# Tuning a minibinder against a HIT domain-containing protein

The target was a HIT domain-containing protein from Xanthomonadales.

Target sequence: MRNPLVRNRRIASPPGYAERECRLVSYAMPGLRHCFVLCHEPTDPAHPAIDYSVMDFFMGEAHALSRGITGNPHSFVVIHSGGLVRKRPNLHMHVFVIRRRWQKAWLYLLLAGIHSVSALRRALLRPLRRARTGPAAIGDRADAR

Starting binder: QHPYQGQAVIVAGRDPETTLRRYRHLYELLQALEAAVRAGDDERAEALYRELMRANVESFFAN

Folding the sequences together gives this model.
């Protein structure tokens, strides 16, 4: 669980998901009751990170979720976190269904807040990395990954 | 760790064709950024990061 504000997390396999090796995660956050992650979890570890057919499927599902919740198929925001720089190649599409304009602004502030905390953490850790590297240069090579 | 960790693709919903096209474009920018970082091409990585951030804002507020 990446965000401590996440509530009521559920995992489902609606029609069509299992055959595509996909799952639907639903949850809520303060101010955003209708949050989802569309997850592609291929069994073949060599599966390409990008699968445009799955991307097309997820986009259709995002519109369907928005229509079912708000009556408007265009009332959502899609976010894909850049975990591809660090970790997993699997497609994980976050869908936030927006009922009111303030929720879109609120989502933007939450994202900006998360980004700012990450940048601050990196800035604070730079001095610690330097101090650690100086006397214990025993070839751990912190960046050898 | 790379200075571009935690980058995201952000698209506000519209008609399916437009939304998907914007998502794919931004996702390809993100992949290009990842490749530039892995190659150690710092000038290209910075350029791609700036473009991704600009495009995310444009996509988020486009109506």
């Amino acid at each position: 669980m990446r965000n401590p504000l996440v509530r009521n997390r559920r995992i489902a396999s609606p029609p069509g998901y299992a055959e595509r090796e996909c799952r639907l995660v639903s949850y809520a956050m303060p101010g955003l009751r209708h949050c989802f992650v569309l997850c592609h979890e291929p069994t073949d570890p060599a599966h390409p990170a990008i699968d445009y057919s799955v991307m097309d499927f997820f986009m259709g599902e995002a519109h369907a979720l928005s229509r079912g919740i708000t009556g408007n198929p265009h009332s959502f925001v899609v976010i894909h976190s850049g975990g591809l720089v660090r970790k997993r190649p699997n497609l994980h599409m976050h869908v936030f269904v927006i009922r009111r304009r303030w929720q879109k602004a609120w989502l933007y502030l939450l994202l900006a807040g998360i980004h700012s905390v990450s940048a601050l953490r990196r800035a604070l850790l730079r001095p610690l990395r330097r101090a650690r590297t100086g006397p214990a240069a025993i070839g751990d090579r912190a960046d050898a990954r | 760790q790379h200075p571009y960790q935690g980058q995201a693709v952000i698209v506000a919903g519209r008609d399916p064709e437009t939304t998907l096209r914007r998502y794919r474009h931004l996702y390809e920018l993100l992949q290009a950024l990842e490749a530039a970082v892995r190659a150690g091409d710092d000038e290209r990585a910075e350029a791609l990061y700036r473009e991704l951030m600009r495009a995310n804002v444009e996509s988020f507020f486009a109506n």

All structures, and each swap's effect on binding, were computed rather than measured.

## Methionine in place of Tyr27

The first mutant put methionine in place of Tyr27, which lay in the binder's first helix against target Ile50, Met55, His80 and Leu91. On this prediction, the swap would leave binding about the same, and it was not kept. The pose shifted, and of those partners methionine retained Met55 and His80, suggesting that a flexible nonpolar chain could roughly substitute for the ring.

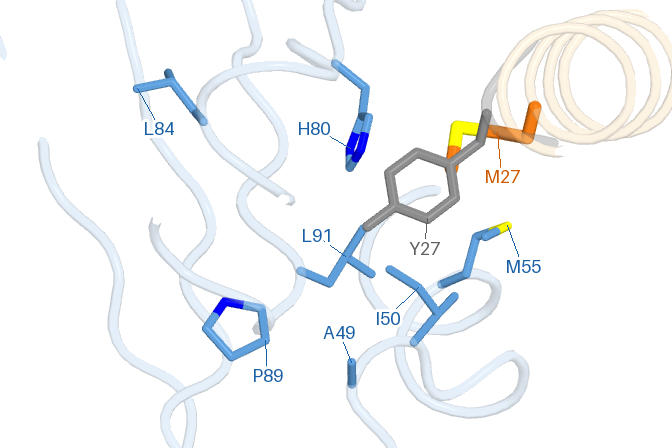
Methionine (orange) in place of Tyr27 (gray), with target residues including Ile50, Met55, His80 and Leu91 in blue. In every panel, a dashed line is a polar contact in that particular model; the text goes by what most predictions agree on, which may be fewer bonds.

## Glutamine in place of Glu34, tyrosine in place of Phe61

Glutamine replaced first-helix Glu34, which touched target Leu84, and tyrosine replaced second-helix Phe61, which touched target Tyr108. With both in place, predicted binding was weaker than for the starting design. Gln34 found no stable partner, Tyr61 only grazed Tyr108, and binder Phe60 lost contacts. Either swap could have been responsible.

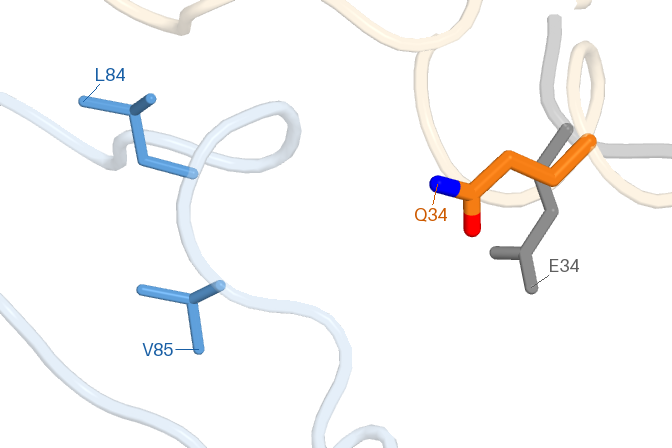
Glutamine in place of Glu34, beside target Leu84 and Val85.

## Tyrosine in place of Ala8, lysine in place of Tyr27

Tyrosine replaced Ala8, a strand residue skimming target Ile79 through Gly82, while lysine replaced Tyr27 beside target Met55. Computed affinity worsened. The binder could not be placed reliably, so crowding at the strand or a charge in nonpolar surroundings remained only guesses.

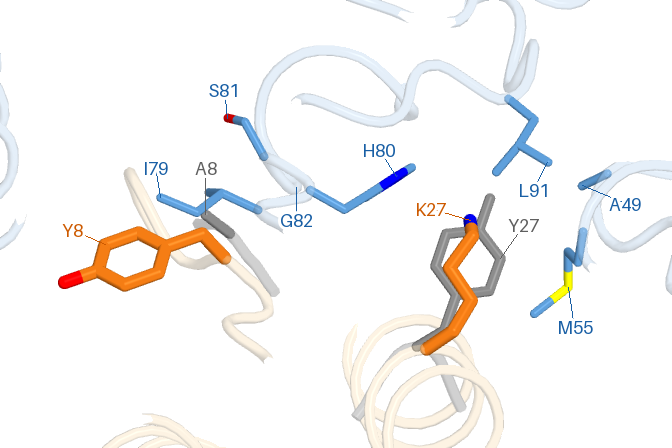
Tyrosine in place of Ala8 and lysine in place of Tyr27, with target Met55, Ile79 and His80.

## Leucine in place of Ile10, histidine in place of Tyr27

Leucine replaced the strand's Ile10, which rested on target Ile79, and histidine replaced Tyr27 in its largely nonpolar site. On this prediction, the pair would weaken binding. Leu10 still met Ile79, but His27 held only target His80. Lost hydrophobic contact was a plausible cause, though neither swap was tested alone.

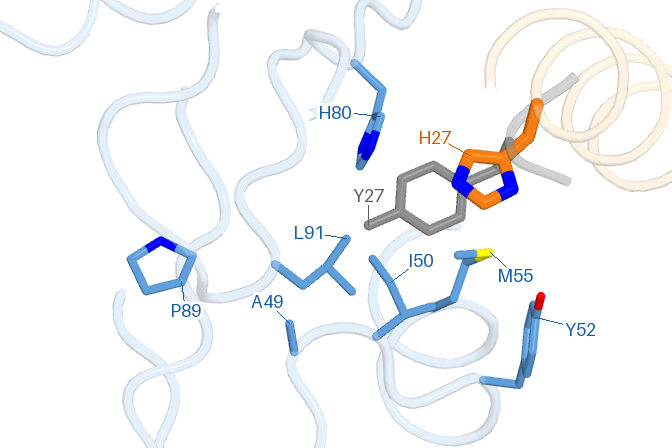
Histidine in place of Tyr27, among target Ile50, Met55, His80 and Leu91.

## Glutamine in place of Thr19

Thr19, in the binder's first helix, sat against target Met59, His63 and Phe76. With glutamine in its place, modelled binding was weaker than for the starting design. Gln19 hydrogen-bonded to His63 but left the other two, and the pose shifted. The new bond apparently did not repay the loss of compact nonpolar packing.

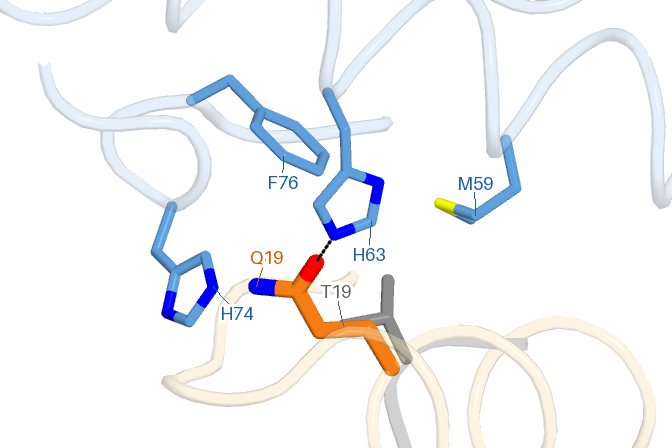
Glutamine in place of Thr19, near target Met59, His63 and Phe76.

## Phenylalanine in place of Ile10, tyrosine in place of Asp15

Phenylalanine replaced Ile10, the partner of target Ile79, and tyrosine replaced Asp15, a loop residue brushing target His63 and His74. Predicted affinity worsened sharply. No trustworthy arrangement of the complex emerged, so contacts could not explain the loss.

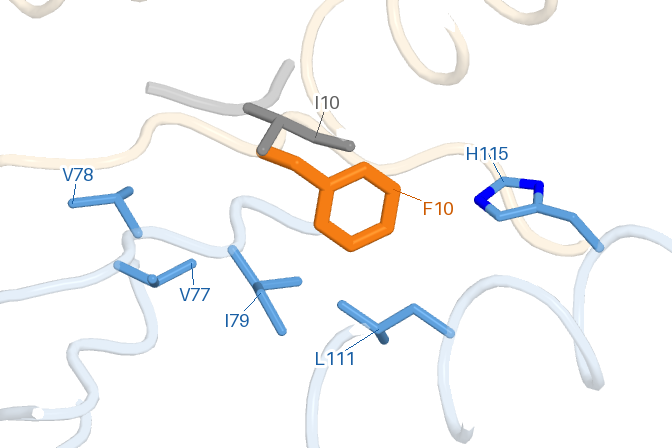
Phenylalanine in place of Ile10, with target Ile79, Leu111 and His115.

## Proline in place of Gln5

Proline replaced Gln5, which lay in the binder's opening loop and scarcely reached target Arg122. On this prediction, the swap would strengthen binding, and the mutant became the best design so far. Pro5 nestled against target Ser118 and Arg122. Binder His2 gained a hydrogen bond to the target's Leu84 backbone and binder Met53 met target His115, although some first-helix contacts lapsed. Proline restricts backbone motion and may have steadied the loop.

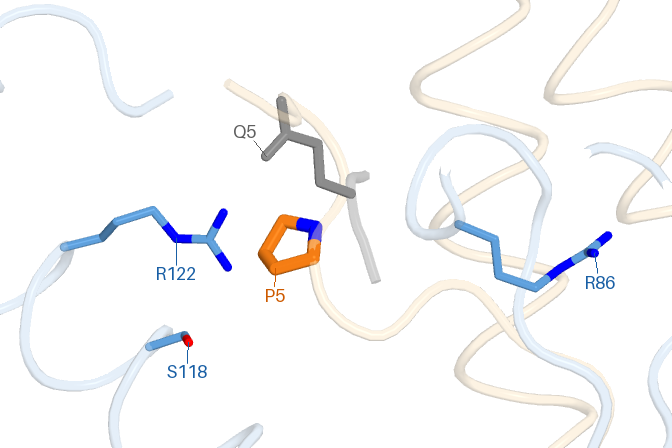
Proline in place of Gln5, beside target Ser118 and Arg122.

## Lysine in place of Arg24, tyrosine in place of Leu30

In the first helix, lysine replaced Arg24, which formed a salt bridge with target Asp56, and tyrosine replaced Leu30, which touched target Gly82. With both in place, predicted binding was far weaker than for the Pro5 design. Lys24 kept the bridge, while Tyr30 met target His80 and hydrogen-bonded to the target's Gly83 backbone. These contacts offered no clear explanation.

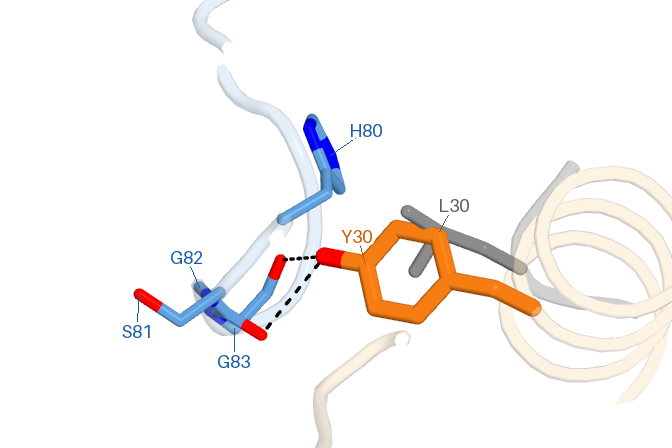
Tyrosine in place of Leu30, along target His80 through Gly83.

## Tyrosine in place of Glu34, histidine in place of Phe61

Tyrosine replaced Glu34, which now hydrogen-bonded to the target's Gly83 backbone besides touching Leu84, and histidine replaced Phe61 against target Tyr108. Computed affinity fell steeply. Tyr34 lay against target Gly82, Val85 and Arg86, His61 had no lasting contact, and the opening loop released Leu84. Losses at either site could have mattered.

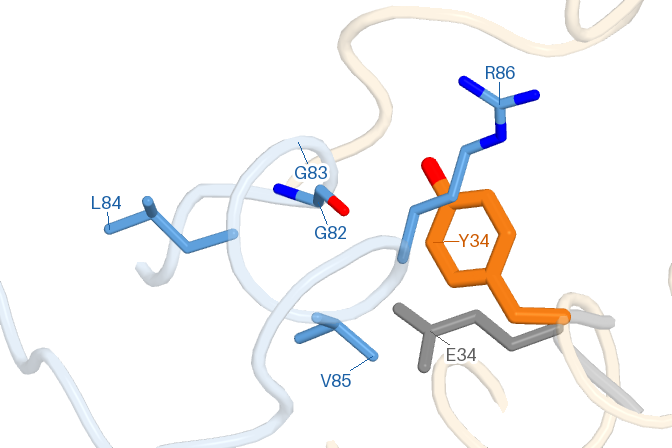
Tyrosine in place of Glu34, along target Gly82 through Arg86.

## Phenylalanine in place of Gly6

Phenylalanine replaced Gly6, an opening-loop residue with no consistent target partner. On this prediction, the swap would make binding weaker. Yet the ring settled against target Leu111, Ile114 and His115. The added contacts did not explain the result, though giving up glycine's backbone freedom may have carried a cost.

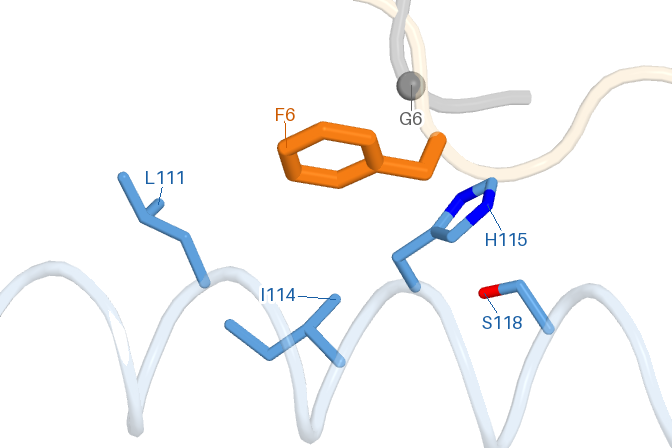
Phenylalanine in place of Gly6, near target Leu111, Ile114 and His115.

## Alanine in place of Arg14

Alanine replaced Arg14, a loop residue whose backbone hydrogen-bonded to target His63. Predicted affinity was maintained, and the swap was not adopted. Alanine made the same backbone bond, suggesting that the long, charged side chain had contributed little.

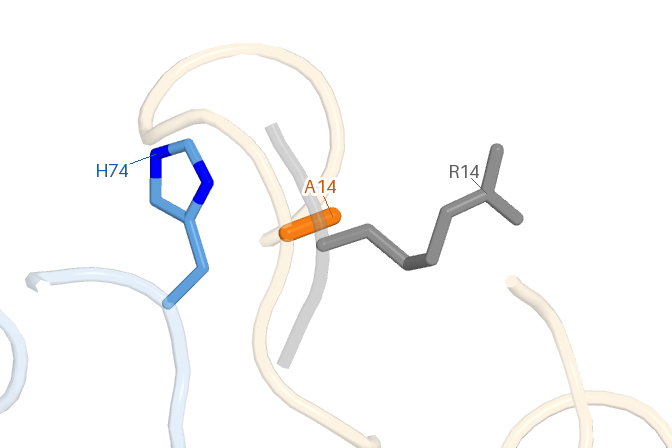
Alanine in place of Arg14, near target His74.

## Histidine in place of Leu30

Binder Leu30 leaned on target Gly82. With histidine in its place, modelled binding was far weaker than for the best design so far. His30 still touched Gly82, but binder His2 and Gln7 lost their hydrogen bonds to the target backbone at Leu84 and Gly82. Together with the Tyr30 mutant, this suggested that a rigid, polar ring fitted this target loop less well than leucine.

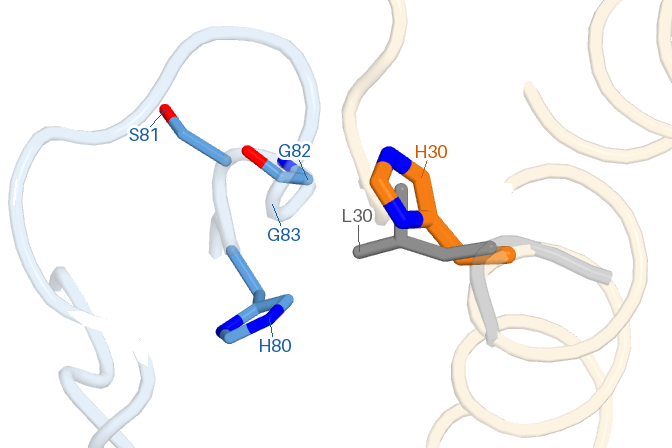
Histidine in place of Leu30, along target His80 through Gly83.

## Arginine in place of Glu34

Arginine replaced Glu34, reversing the charge beside target Gly83 and Leu84. Expected affinity worsened. Arg34 made only glancing contacts, losing both the Gly83 hydrogen bond and the Leu84 packing. All three replacements tried here gave up Leu84, so glutamate's shape and charge probably suited this loop.

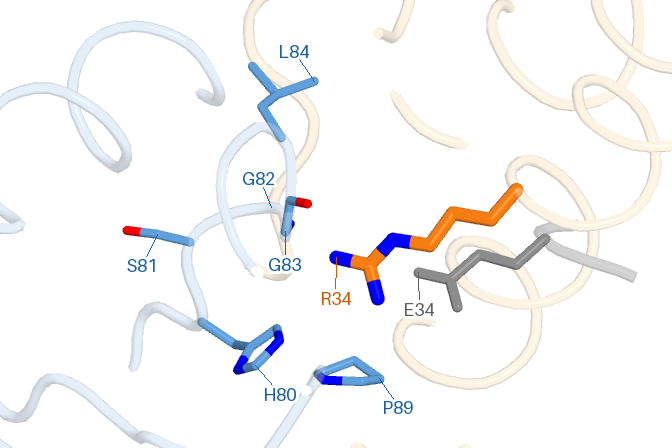
Arginine in place of Glu34, near target Gly83, Leu84 and Pro89.

## Leucine in place of Gln31

Leucine replaced first-helix Gln31, then only lightly touching target Ile50. On this prediction, binding would be essentially no different, so glutamine stayed. Leu31 sat more firmly against Ile50, but this nonpolar contact apparently added little.

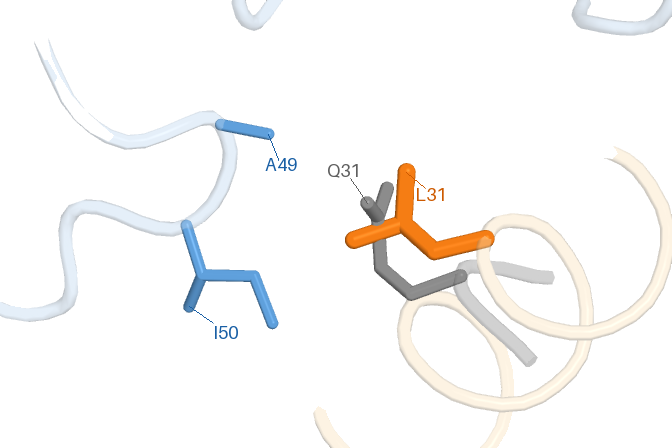
Leucine in place of Gln31, beside target Ala49 and Ile50.

## Phenylalanine in place of Asn63

Asn63, at the binder's C-terminus, had no persistent target contact. With phenylalanine in its place, computed binding was much weaker than for the best design so far. Phe63 rested on target Lys104, while binder His2 lost its hydrogen bond to target Leu84. Neither change clearly accounted for so large a drop.

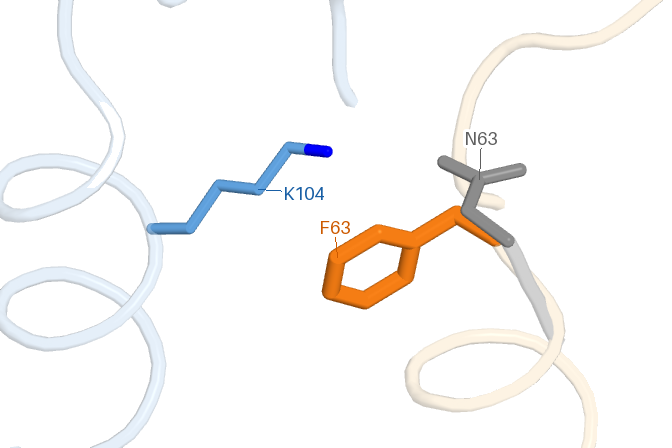
Phenylalanine in place of Asn63, beside target Lys104.

## Phenylalanine in place of Gly6, arginine in place of Pro16

Phenylalanine again replaced the unengaged Gly6, while arginine replaced Pro16, which touched target His63 from the start of the first helix. Predicted affinity improved, and both swaps joined Pro5 in the best design so far. Phe6 merely brushed target Ser118. Arg16 formed a salt bridge with target Asp56, hydrogen-bonded to that residue's backbone, and contacted target Gly60 and His63. Since Phe6 alone had been unfavorable, arginine's reach to the acidic Asp56 probably drove the gain, although the swaps may have cooperated.

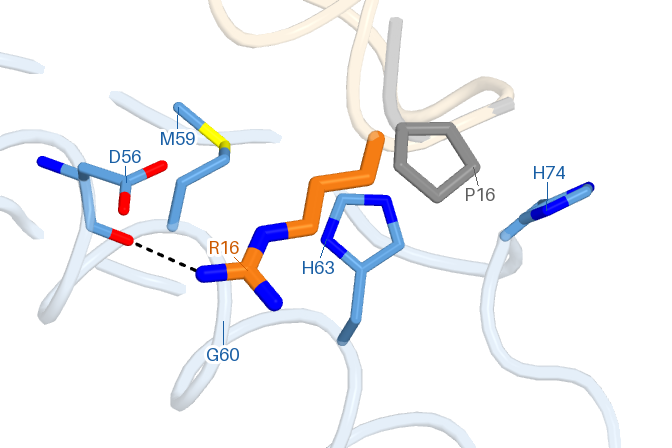
Arginine in place of Pro16, with target Asp56, Gly60 and His63.

## Asparagine in place of Gln7

Asparagine replaced Gln7, a loop residue that touched target Leu84 and shared a backbone hydrogen bond with target Gly82. On this prediction, the swap would leave binding much the same, and it was not carried forward. Asn7 kept both interactions, so a slightly shorter amide seemed sufficient.

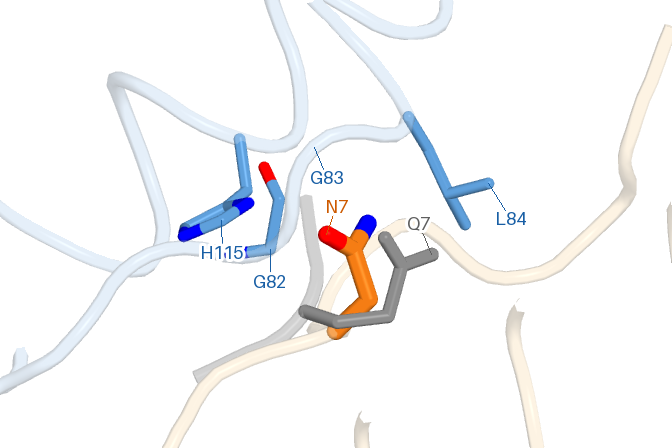
Asparagine in place of Gln7, with the old binder overlaid on the new pose, near target Gly82 and Leu84.

## Tyrosine in place of Ile10

Binder Ile10 still rested on target Ile79. With tyrosine in its place, modelled binding was weaker than for the best design so far. Tyr10 kept Ile79, reached target Leu111 and hydrogen-bonded to target His115, but binder Pro5 and Gln7 lost their packing against target Ser118 and Leu84. The larger side chain may have disturbed the opening loop, and isoleucine's branching near the backbone generally suits a strand.

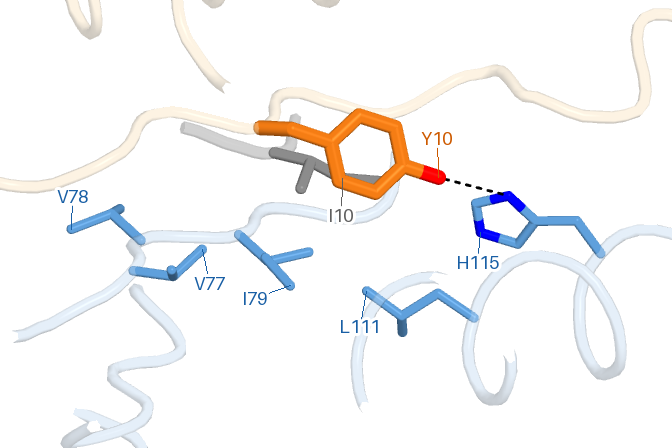
Tyrosine in place of Ile10, among target Ile79, Leu111 and His115.

## Serine in place of Ala12

Serine replaced Ala12, a strand residue in faint contact with target Phe76, Val77 and Lys104. Computed affinity improved, and the swap was kept. Ser12 hydrogen-bonded to Lys104, while binder Phe6 met target Ile114 and binder Tyr27 bonded to the target's Ala49 backbone. The hydroxyl probably gave the lysine a partner without crowding the strand.

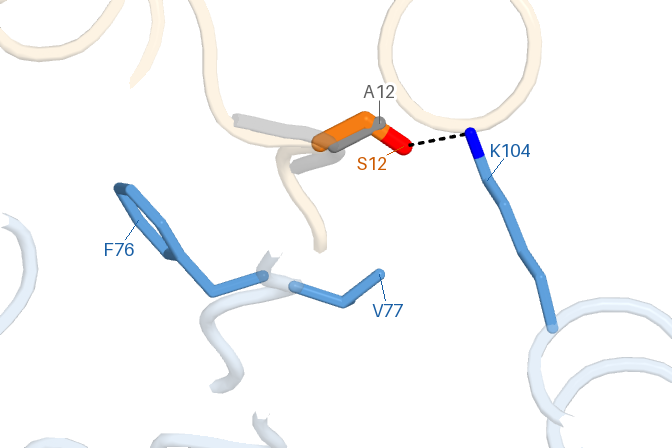
Serine in place of Ala12, beside target Phe76, Val77 and Lys104.

## What this target wants from a binder

The best design overall carried Pro5, Phe6, Ser12 and Arg16. It was predicted to bind far better than the starting design, with a confidently modelled interface.

Final binder: QHPYPFQAVIVSGRDRETTLRRYRHLYELLQALEAAVRAGDDERAEALYRELMRANVESFFAN

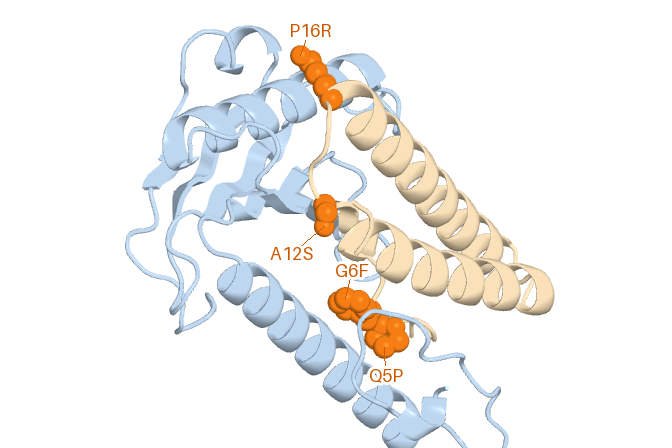
The whole final complex, with the target pale blue, the binder pale orange and the changed side chains as orange spheres.

The predictions favored a binder whose backbone at positions 7, 9, 11 and 13 paired with target Gly82, His80, Val78 and Phe76. Alongside it, binder Thr19, Leu20, Tyr23 and Tyr27 covered the nonpolar patch around target Met55 and Met59, while binder Phe60 and Phe61 supplied aromatic contact with target Tyr108.

Around that core, they favored rigid proline at binder position 5, isoleucine at 10, a small hydroxyl at 12, leucine at 30 and glutamate at 34. A long, positive side chain at 16 was favored together with Phe6. Alanine at 14, asparagine at 7, methionine at 27 and leucine at 31 were tolerated.

They argued against aromatic rings at binder positions 10, 30 and 63, glutamine at 19 and charge reversal at 34. Several mutants gained contacts yet lost predicted affinity, so a new interaction had to be weighed against whatever it displaced.